# Minibinder variants against a Marinomonas class B acid phosphatase

The target was the class B acid phosphatase from Marinomonas sp.

Target sequence: DPKTPGTHKGYSTIDMTTAGMPADVKMISVADIQKELQGKAPFAVGFDIDDTTLFSTPVFYRGQQEFSPNGYSYLTNQDFWDKANCGWDAFSMPKNIAKELIAMHQERGDSIYFITGRTGSDCNFTTEYLKKTFDIKDMHDVIFAGSSRTEYTKTKYIKNNDIKIYYGDADGDIISARDAGAEGIRVMRAANSSYTPIPKNGIYGERVLKDSQY

Starting binder sequence: NEAGKLLKSMDHAERVSLLESIVRQTFRGAGEESAKELEKSGDNKELLEKFDKFVEKVKEKIESGDQSKNEADRPSEHELKILELYKEGLKEL

Here is the predicted structure of the unmutated complex.
């Protein structure tokens, strides 16, 4: 991320799938997290949605093709966001890593938050979709933090909801978590995501979830 | 259908890449074998045939009532509905 220089080398999902697992990245499993948290009281955790919880490349690829072929203006088009939020998530696949993480945290009794850079819509289908898809009992409405060129918009929501662990694929997720006093844990972005460049996992010395591109 | 519109906008390599991700998202372990089979597809007919085989595996897993302890190996009726959407989309090509 240009606003916040990396402190480590870091490796994209593409680097990791072609060159193998690098020794200088702290790769962890869901089981490792579960073991660390054993015996600790419940707390709040947070998740990014796109490329963290949902493999949503189909939505964004379709949006780009329909609303701004070869461009990015679809990302500021409310009609696109209404399609994404109010119907198109139906062909986004839940990521395996999110199923594992959510099941583990839910079994602990942790509070589950979703914070997204998406622009919101009048429908509330995103909250209902995630709750149903992941069978979440104690879930708060999705927080639409939006995006900004000059600040990390998720920080205040992570802090104000006392989130202790925040899972995300983007550099901004890791930075926002740390700025809020939480741990940011990296989820690997799928190599075929429409959101490029693919981040360098571990670039801030953060822990990275093993095999989390799926 | 909406998945069909998406798939129509993609070339063959993009379709294979997308469906590889989808099968791996459903069954992490079993999906790897299916993804390798999808890579062998030379056209949309072969892609549909191989994807349909995976969809049938998911149906069988759900119908068996198998209670895999790993969430990544426990496909749901919801995930099956998504798979069926993509299968129908492939048929429309």

Every structure and binding outcome described here was predicted by computation rather than measured.

## Round 1: R24L and L85A

Swapping R24L into the binder's helix 2 and L85A into helix 5 left predicted affinity about the same. Like arginine, L24 lay against target Y214 and kept a backbone hydrogen bond to target N96, suggesting that neither contact needed a charge. Binder L85 had only grazed target A90, whereas A85 met target F91. The starting sequence remained the working design.

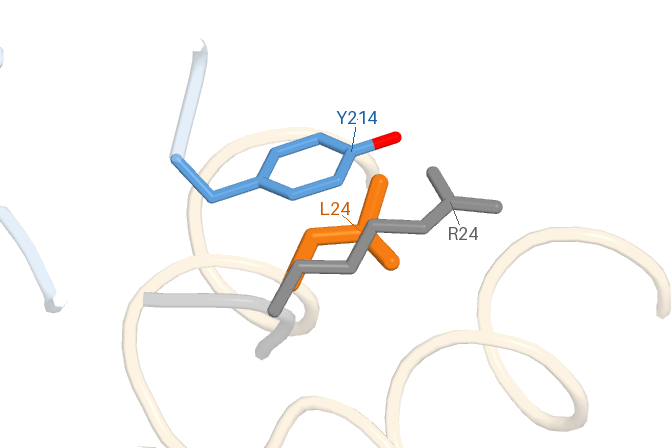
R24L beside target Y214, with the old side chain in gray, the new one in orange and the target in blue. Only one of the repeated predictions is pictured each time, with dashes for its possible hydrogen bonds; the text goes by what most predictions agree on, which may be fewer bonds.

## Round 2: R24D and Q25T

The helix 2 pair R24D and Q25T ranked lower than the working design. D24 stayed against target Y214 but lost its backbone bond to target N96. Binder Q25 had reached target F55, Y214 and the backbone of N96, and the shorter threonine gave up those contacts. Lost reach may have mattered at either position.

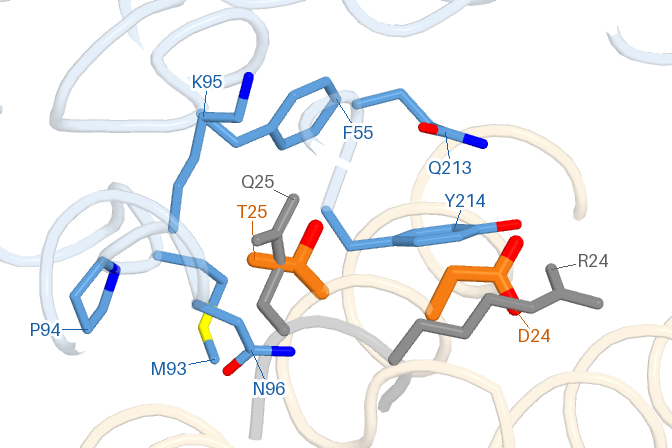
Q25T and R24D among target F55, M93, K95, N96 and Y214.

## Round 3: L83M and Y86F

With L83M and Y86F in helix 5, predicted affinity decreased. Binder L83 had brushed target M93, and methionine found no lasting contact. F86 still rested on target F91 but lacked the hydroxyl through which tyrosine had bonded to that residue's backbone. This was a plausible cost, although Y86F was never tested alone.

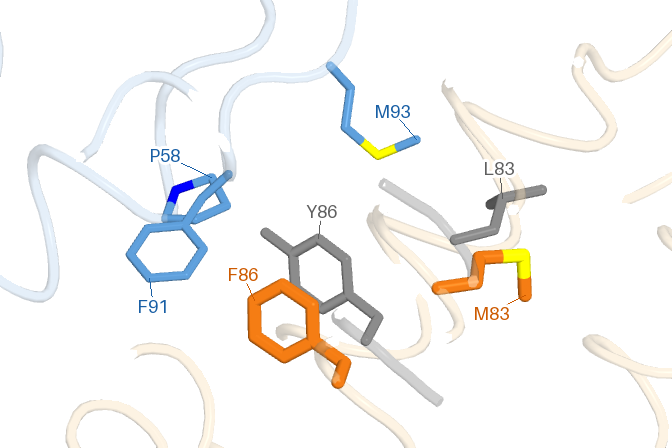
Y86F and L83M near target P58, F91 and M93.

## Round 4: L18Y and R74D

A variant carrying L18Y in helix 2 and R74D in a loop underperformed severely in silico. Binder L18 had nestled against target F55 and P58, while binder R74 lay just within reach of target K99. The new complex could not be modelled reliably, so crowding by tyrosine and an effect of the charge reversal remained conjectures.

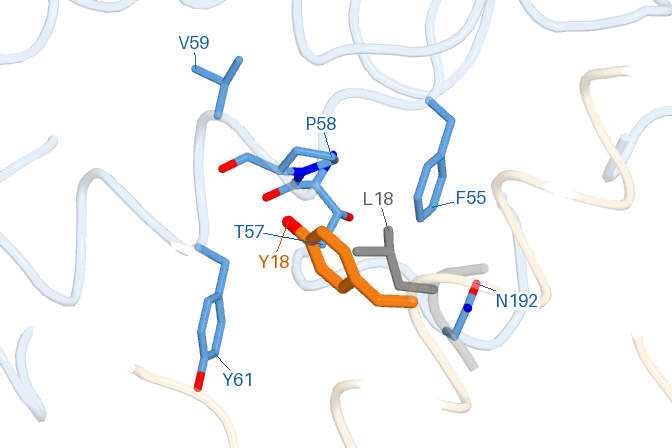
L18Y with target F55, T57, P58, Y61 and N192.

## Round 5: L6Q and Q25I

Together, L6Q in helix 1 and Q25I in helix 2 were predicted to diminish binding. Binder L6 had covered target P58, Y61 and R62; glutamine kept only P58, adding a hydrogen bond to its backbone. I25 preserved the packing of Q25, but its side chain could not bond to the backbone of target N96. Either loss could have contributed.

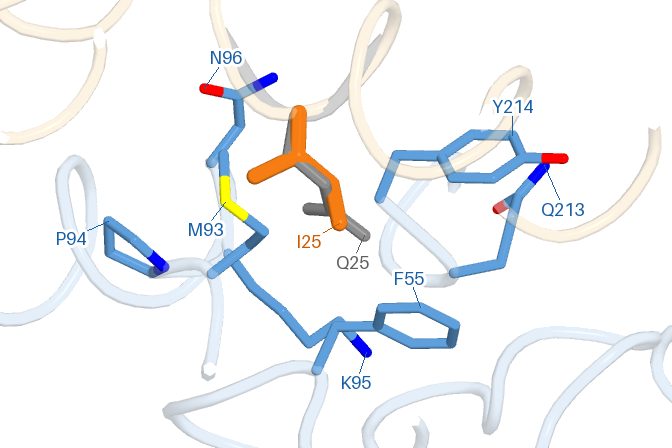
Q25I among target F55, M93, K95, N96 and Y214.

## Round 6: R24I

The single swap R24I in helix 2 increased predicted affinity and entered the working design. Isoleucine stayed against target Y214, where a compact hydrophobic side chain may have suited the aromatic ring. The contacts did not readily explain the gain, however: the backbone bond from this position to target N96 disappeared, as did the salt bridge from binder R28 to target E100.

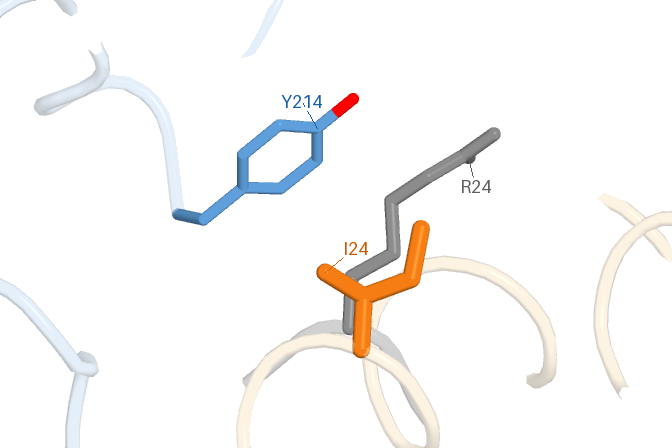
R24I next to target Y214.

## Round 7: E14H and R28W

Adding E14H in helix 2 and R28W in the following loop made the design rank far lower. Binder E14 had both leaned on target Y61 and hydrogen-bonded to it, whereas histidine met target P5 instead. W28 settled on target Y214, which arginine had only skimmed. Binder L6 also left target Y61, and binder L18 left target F55, so disruption around these aromatics probably outweighed the new packing.

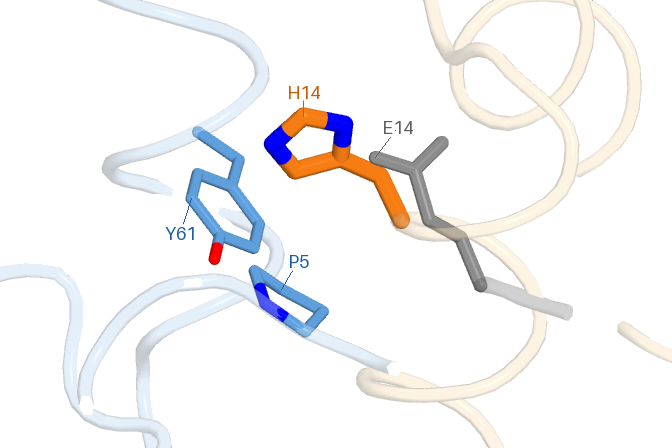
E14H with target P5 and Y61.

## Round 8: S21Q and I24R

The helix 2 swaps S21Q and I24R outperformed the working design in silico, and both were carried forward. Binder S21 had touched target F55 and bonded to target N192. The longer glutamine kept F55, reached target Y214 and bonded to the backbone of target Q213. R24 lay on Y214 as isoleucine had, and binder Q25 gained bonds to the backbone of target M93 and P94.

Because I24R restored the original residue, S21Q alone accounted for this variant's advantage over the starting sequence.

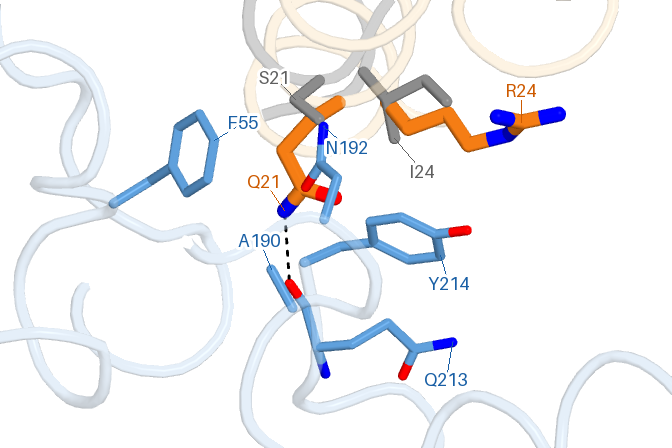
S21Q and I24R near target F55, N192, Q213 and Y214.

## Round 9: Q21Y and E79W

Predicted affinity decreased with Q21Y in helix 2 and E79W in helix 5. Y21 retained the glutamine's contacts and added packing against target A190 and Q213. W79 extended to target T133 but forfeited the glutamate's salt bridge with target K99. The extra aromatic surface may not have repaid that lost charge pair, though the swaps were not separated.

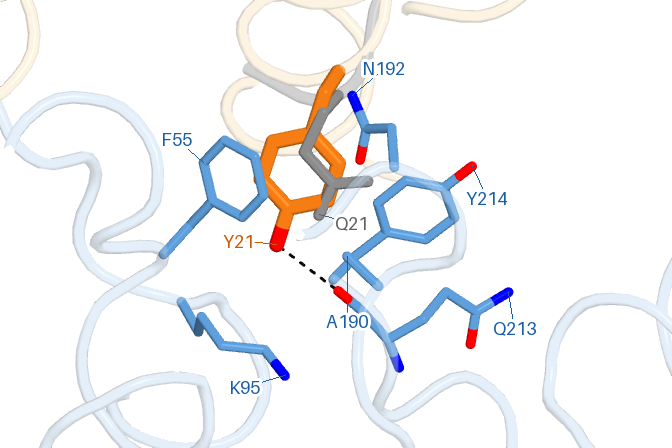
Q21Y among target F55, A190, Q213 and Y214.

## Round 10: S9T and Q21S

Combining S9T in helix 1 with Q21S in helix 2 gave a lower-ranking design. T9 kept the backbone bond to target Y61 and also touched target Q65. Serine at binder position 21 returned to target N192, giving up target Q213 and Y214. This agreed with a preference for glutamine's reach, leaving the effect of S9T uncertain.

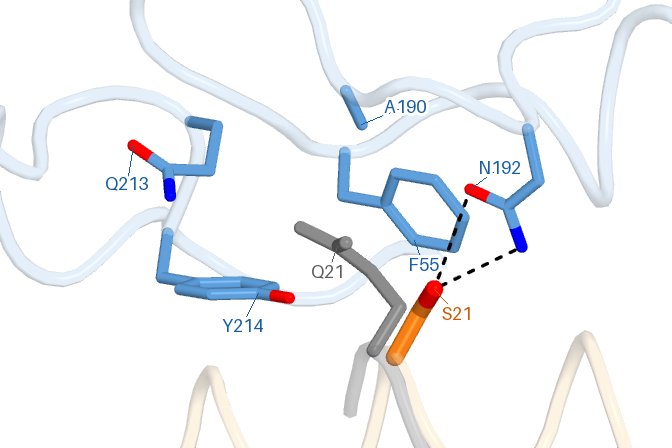
Q21S with target F55, N192, Q213 and Y214.

## Round 11: L18Y and A72L

L18Y in helix 2, this time paired with the loop swap A72L, underperformed in silico. Tyrosine abandoned the leucine's place on target F55 and P58 for target T57 and N192. L72 pressed against target N96 and E100 but lacked alanine's backbone bond to N96. Both variants containing Y18 had ranked lower, suggesting that leucine fitted this hydrophobic site better, though neither isolated the swap.

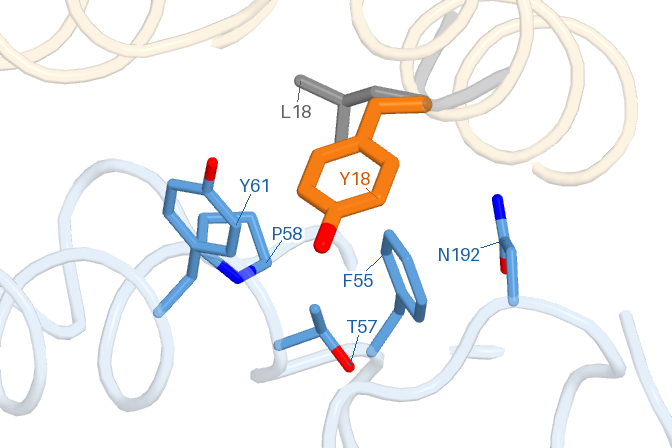
L18Y among target F55, T57, P58 and N192.

## Round 12: M10G

M10G, in the loop after helix 1, was predicted to diminish binding sharply. Methionine had rested on target Y61, which glycine hardly reached. Binder S9 also lost its backbone bond to Y61, and binder L18 came away from target F55. Removing the side chain probably both uncovered the tyrosine ring and loosened the loop that positioned these contacts.

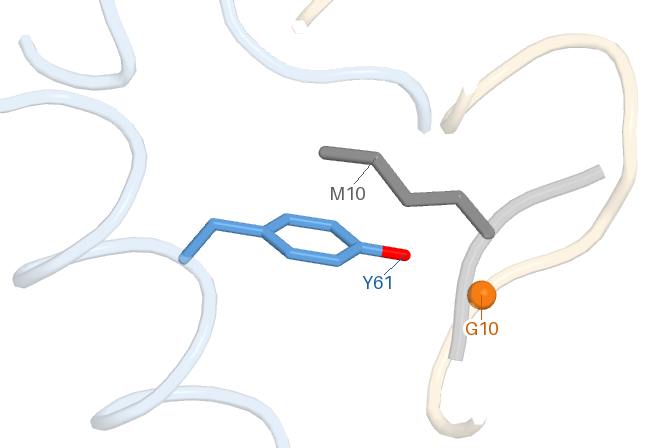
M10G beside target Y61.

## Round 13: H78Q and I82K

The helix 5 swaps H78Q and I82K were predicted to boost binding and joined the working design. Q78 kept histidine's hydrogen bond to target T133, while its packing shifted from target Y129 to K132. Binder I82 had offered only hydrophobic contact with target F91 and M93. Lysine lay along target M93, P94 and Y129, and hydrogen-bonded to Y129 and the backbone of target D89, A90 and S92.

An amino group on a long, flexible chain suits a cluster of backbone carbonyls. That made K82 a likely contributor, but the gain belonged to the pair.

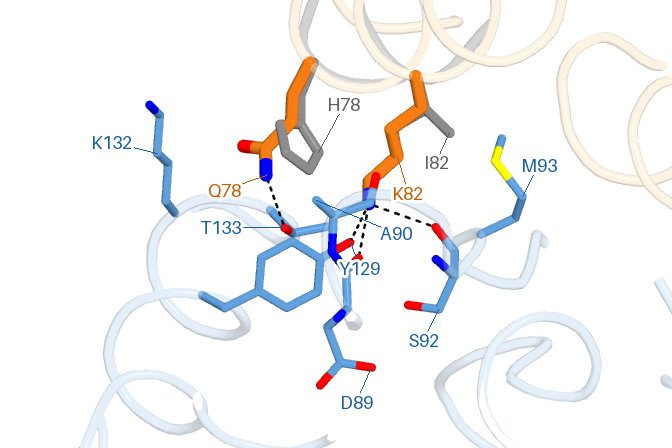
I82K and H78Q with target D89, A90, S92, Y129, K132 and T133.

## Round 14: M10V and R74Y

The loop swaps M10V and R74Y ranked below the working design. Valine still touched target Y61, but binder E14 lost its hydrogen bond to that residue. Binder R74 had by then formed a backbone bond to target K99, whereas tyrosine made no persistent contact. Either loop could have been responsible.

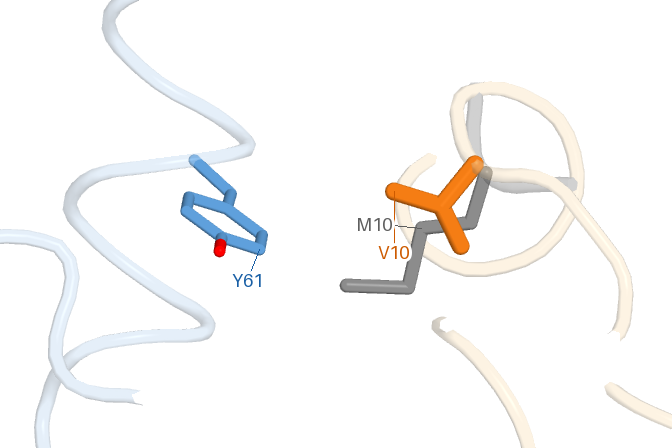
M10V next to target Y61.

## Round 15: M10W and S17Q

Predicted affinity was essentially unchanged by M10W in the loop and S17Q in helix 2, and neither was kept. Tryptophan covered target Y61, as methionine had, and extended to target T57. Q17 retained the backbone bond to target N192 but lost serine's additional hydrogen bond there. Binder position 10 appeared to tolerate bulk, although opposing effects might have cancelled.

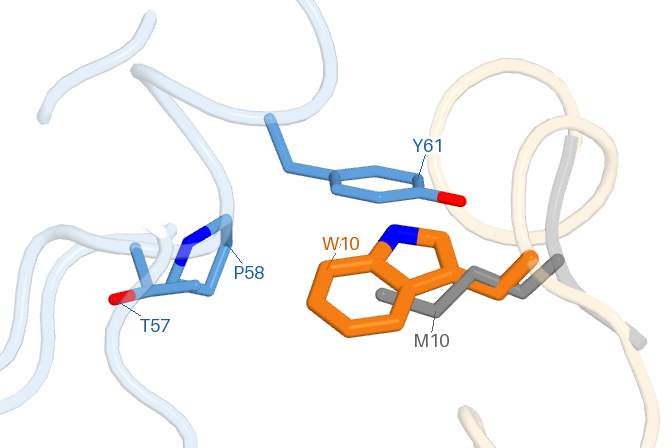
M10W with target T57, P58 and Y61.

## Round 16: R24W

On its own, R24W in helix 2 underperformed in silico. Tryptophan kept arginine's contact with target Y214 and added target I14. However, binder Q21 no longer lay on Y214, and binder Q25 lost its bond to the backbone of target M93. Since the smaller isoleucine had helped in an earlier background, the likelier problem was bulk rather than hydrophobicity.

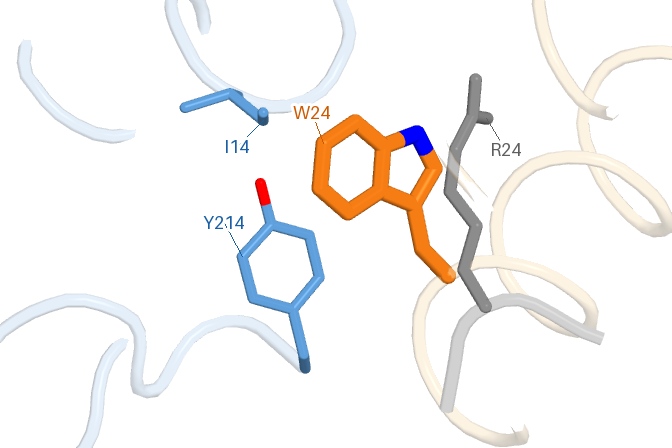
R24W near target I14 and Y214.

## Round 17: L85M

L85M in helix 5 decreased predicted affinity. Both side chains lay against target F91, so the local contacts offered no explanation. Farther away, binder E2 lost its backbone bond to target R62, and binder Q25 lost contacts with target M93 and K95, possibly reflecting a shift of the whole binder.

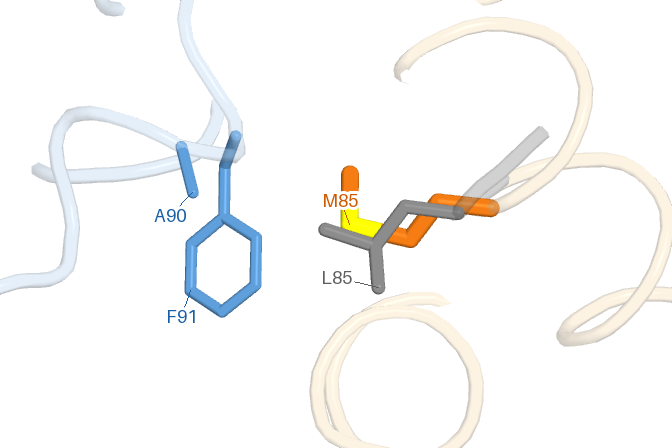
L85M beside target A90 and F91.

## The design with S21Q, H78Q and I82K

The working design from round 13 was the best overall. It differed from the start by S21Q, H78Q and I82K, ranked far higher, and had a confidently predicted interface.

Final binder sequence: NEAGKLLKSMDHAERVSLLEQIVRQTFRGAGEESAKELEKSGDNKELLEKFDKFVEKVKEKIESGDQSKNEADRPSEQELKKLELYKEGLKEL

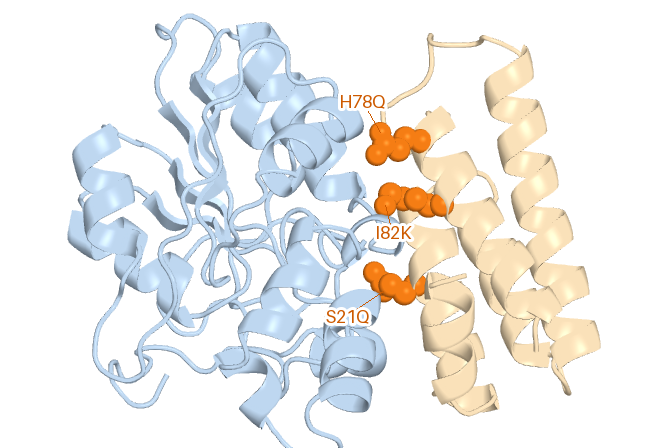
The final complex, with the target in pale blue, the binder in pale orange and side chains that differ from the start as orange spheres.

## What the predictions favored

Around target F55, P58 and Y61, the predictions favored hydrophobic cover from binder L6, M10 and L18, with E14 hydrogen-bonding to the target tyrosine. Binder position 10 appeared to need a substantial side chain, either methionine or possibly tryptophan.

Elsewhere they favored polar side chains long enough to reach the target's backbone: binder Q21 to target Q213, binder Q25 to target M93 and P94, binder K82 to target D89, A90 and S92, and binder Y86 to target F91. Alongside these, binder Q78 bonded to target T133 and binder E79 paired with target K99. Against target Y214, binder position 24 accepted arginine or isoleucine, although isoleucine was never combined with Q21.

The clearest binder swaps to avoid were M10G, R24W and L85M, each unfavorable alone. Paired swaps also argued, less firmly, against tyrosine at 18, glutamine at 6, and replacing E14, Q25, R74, E79 or Y86. Added bulk did not improve predicted binding when it came at the cost of existing hydrogen bonds or salt bridges.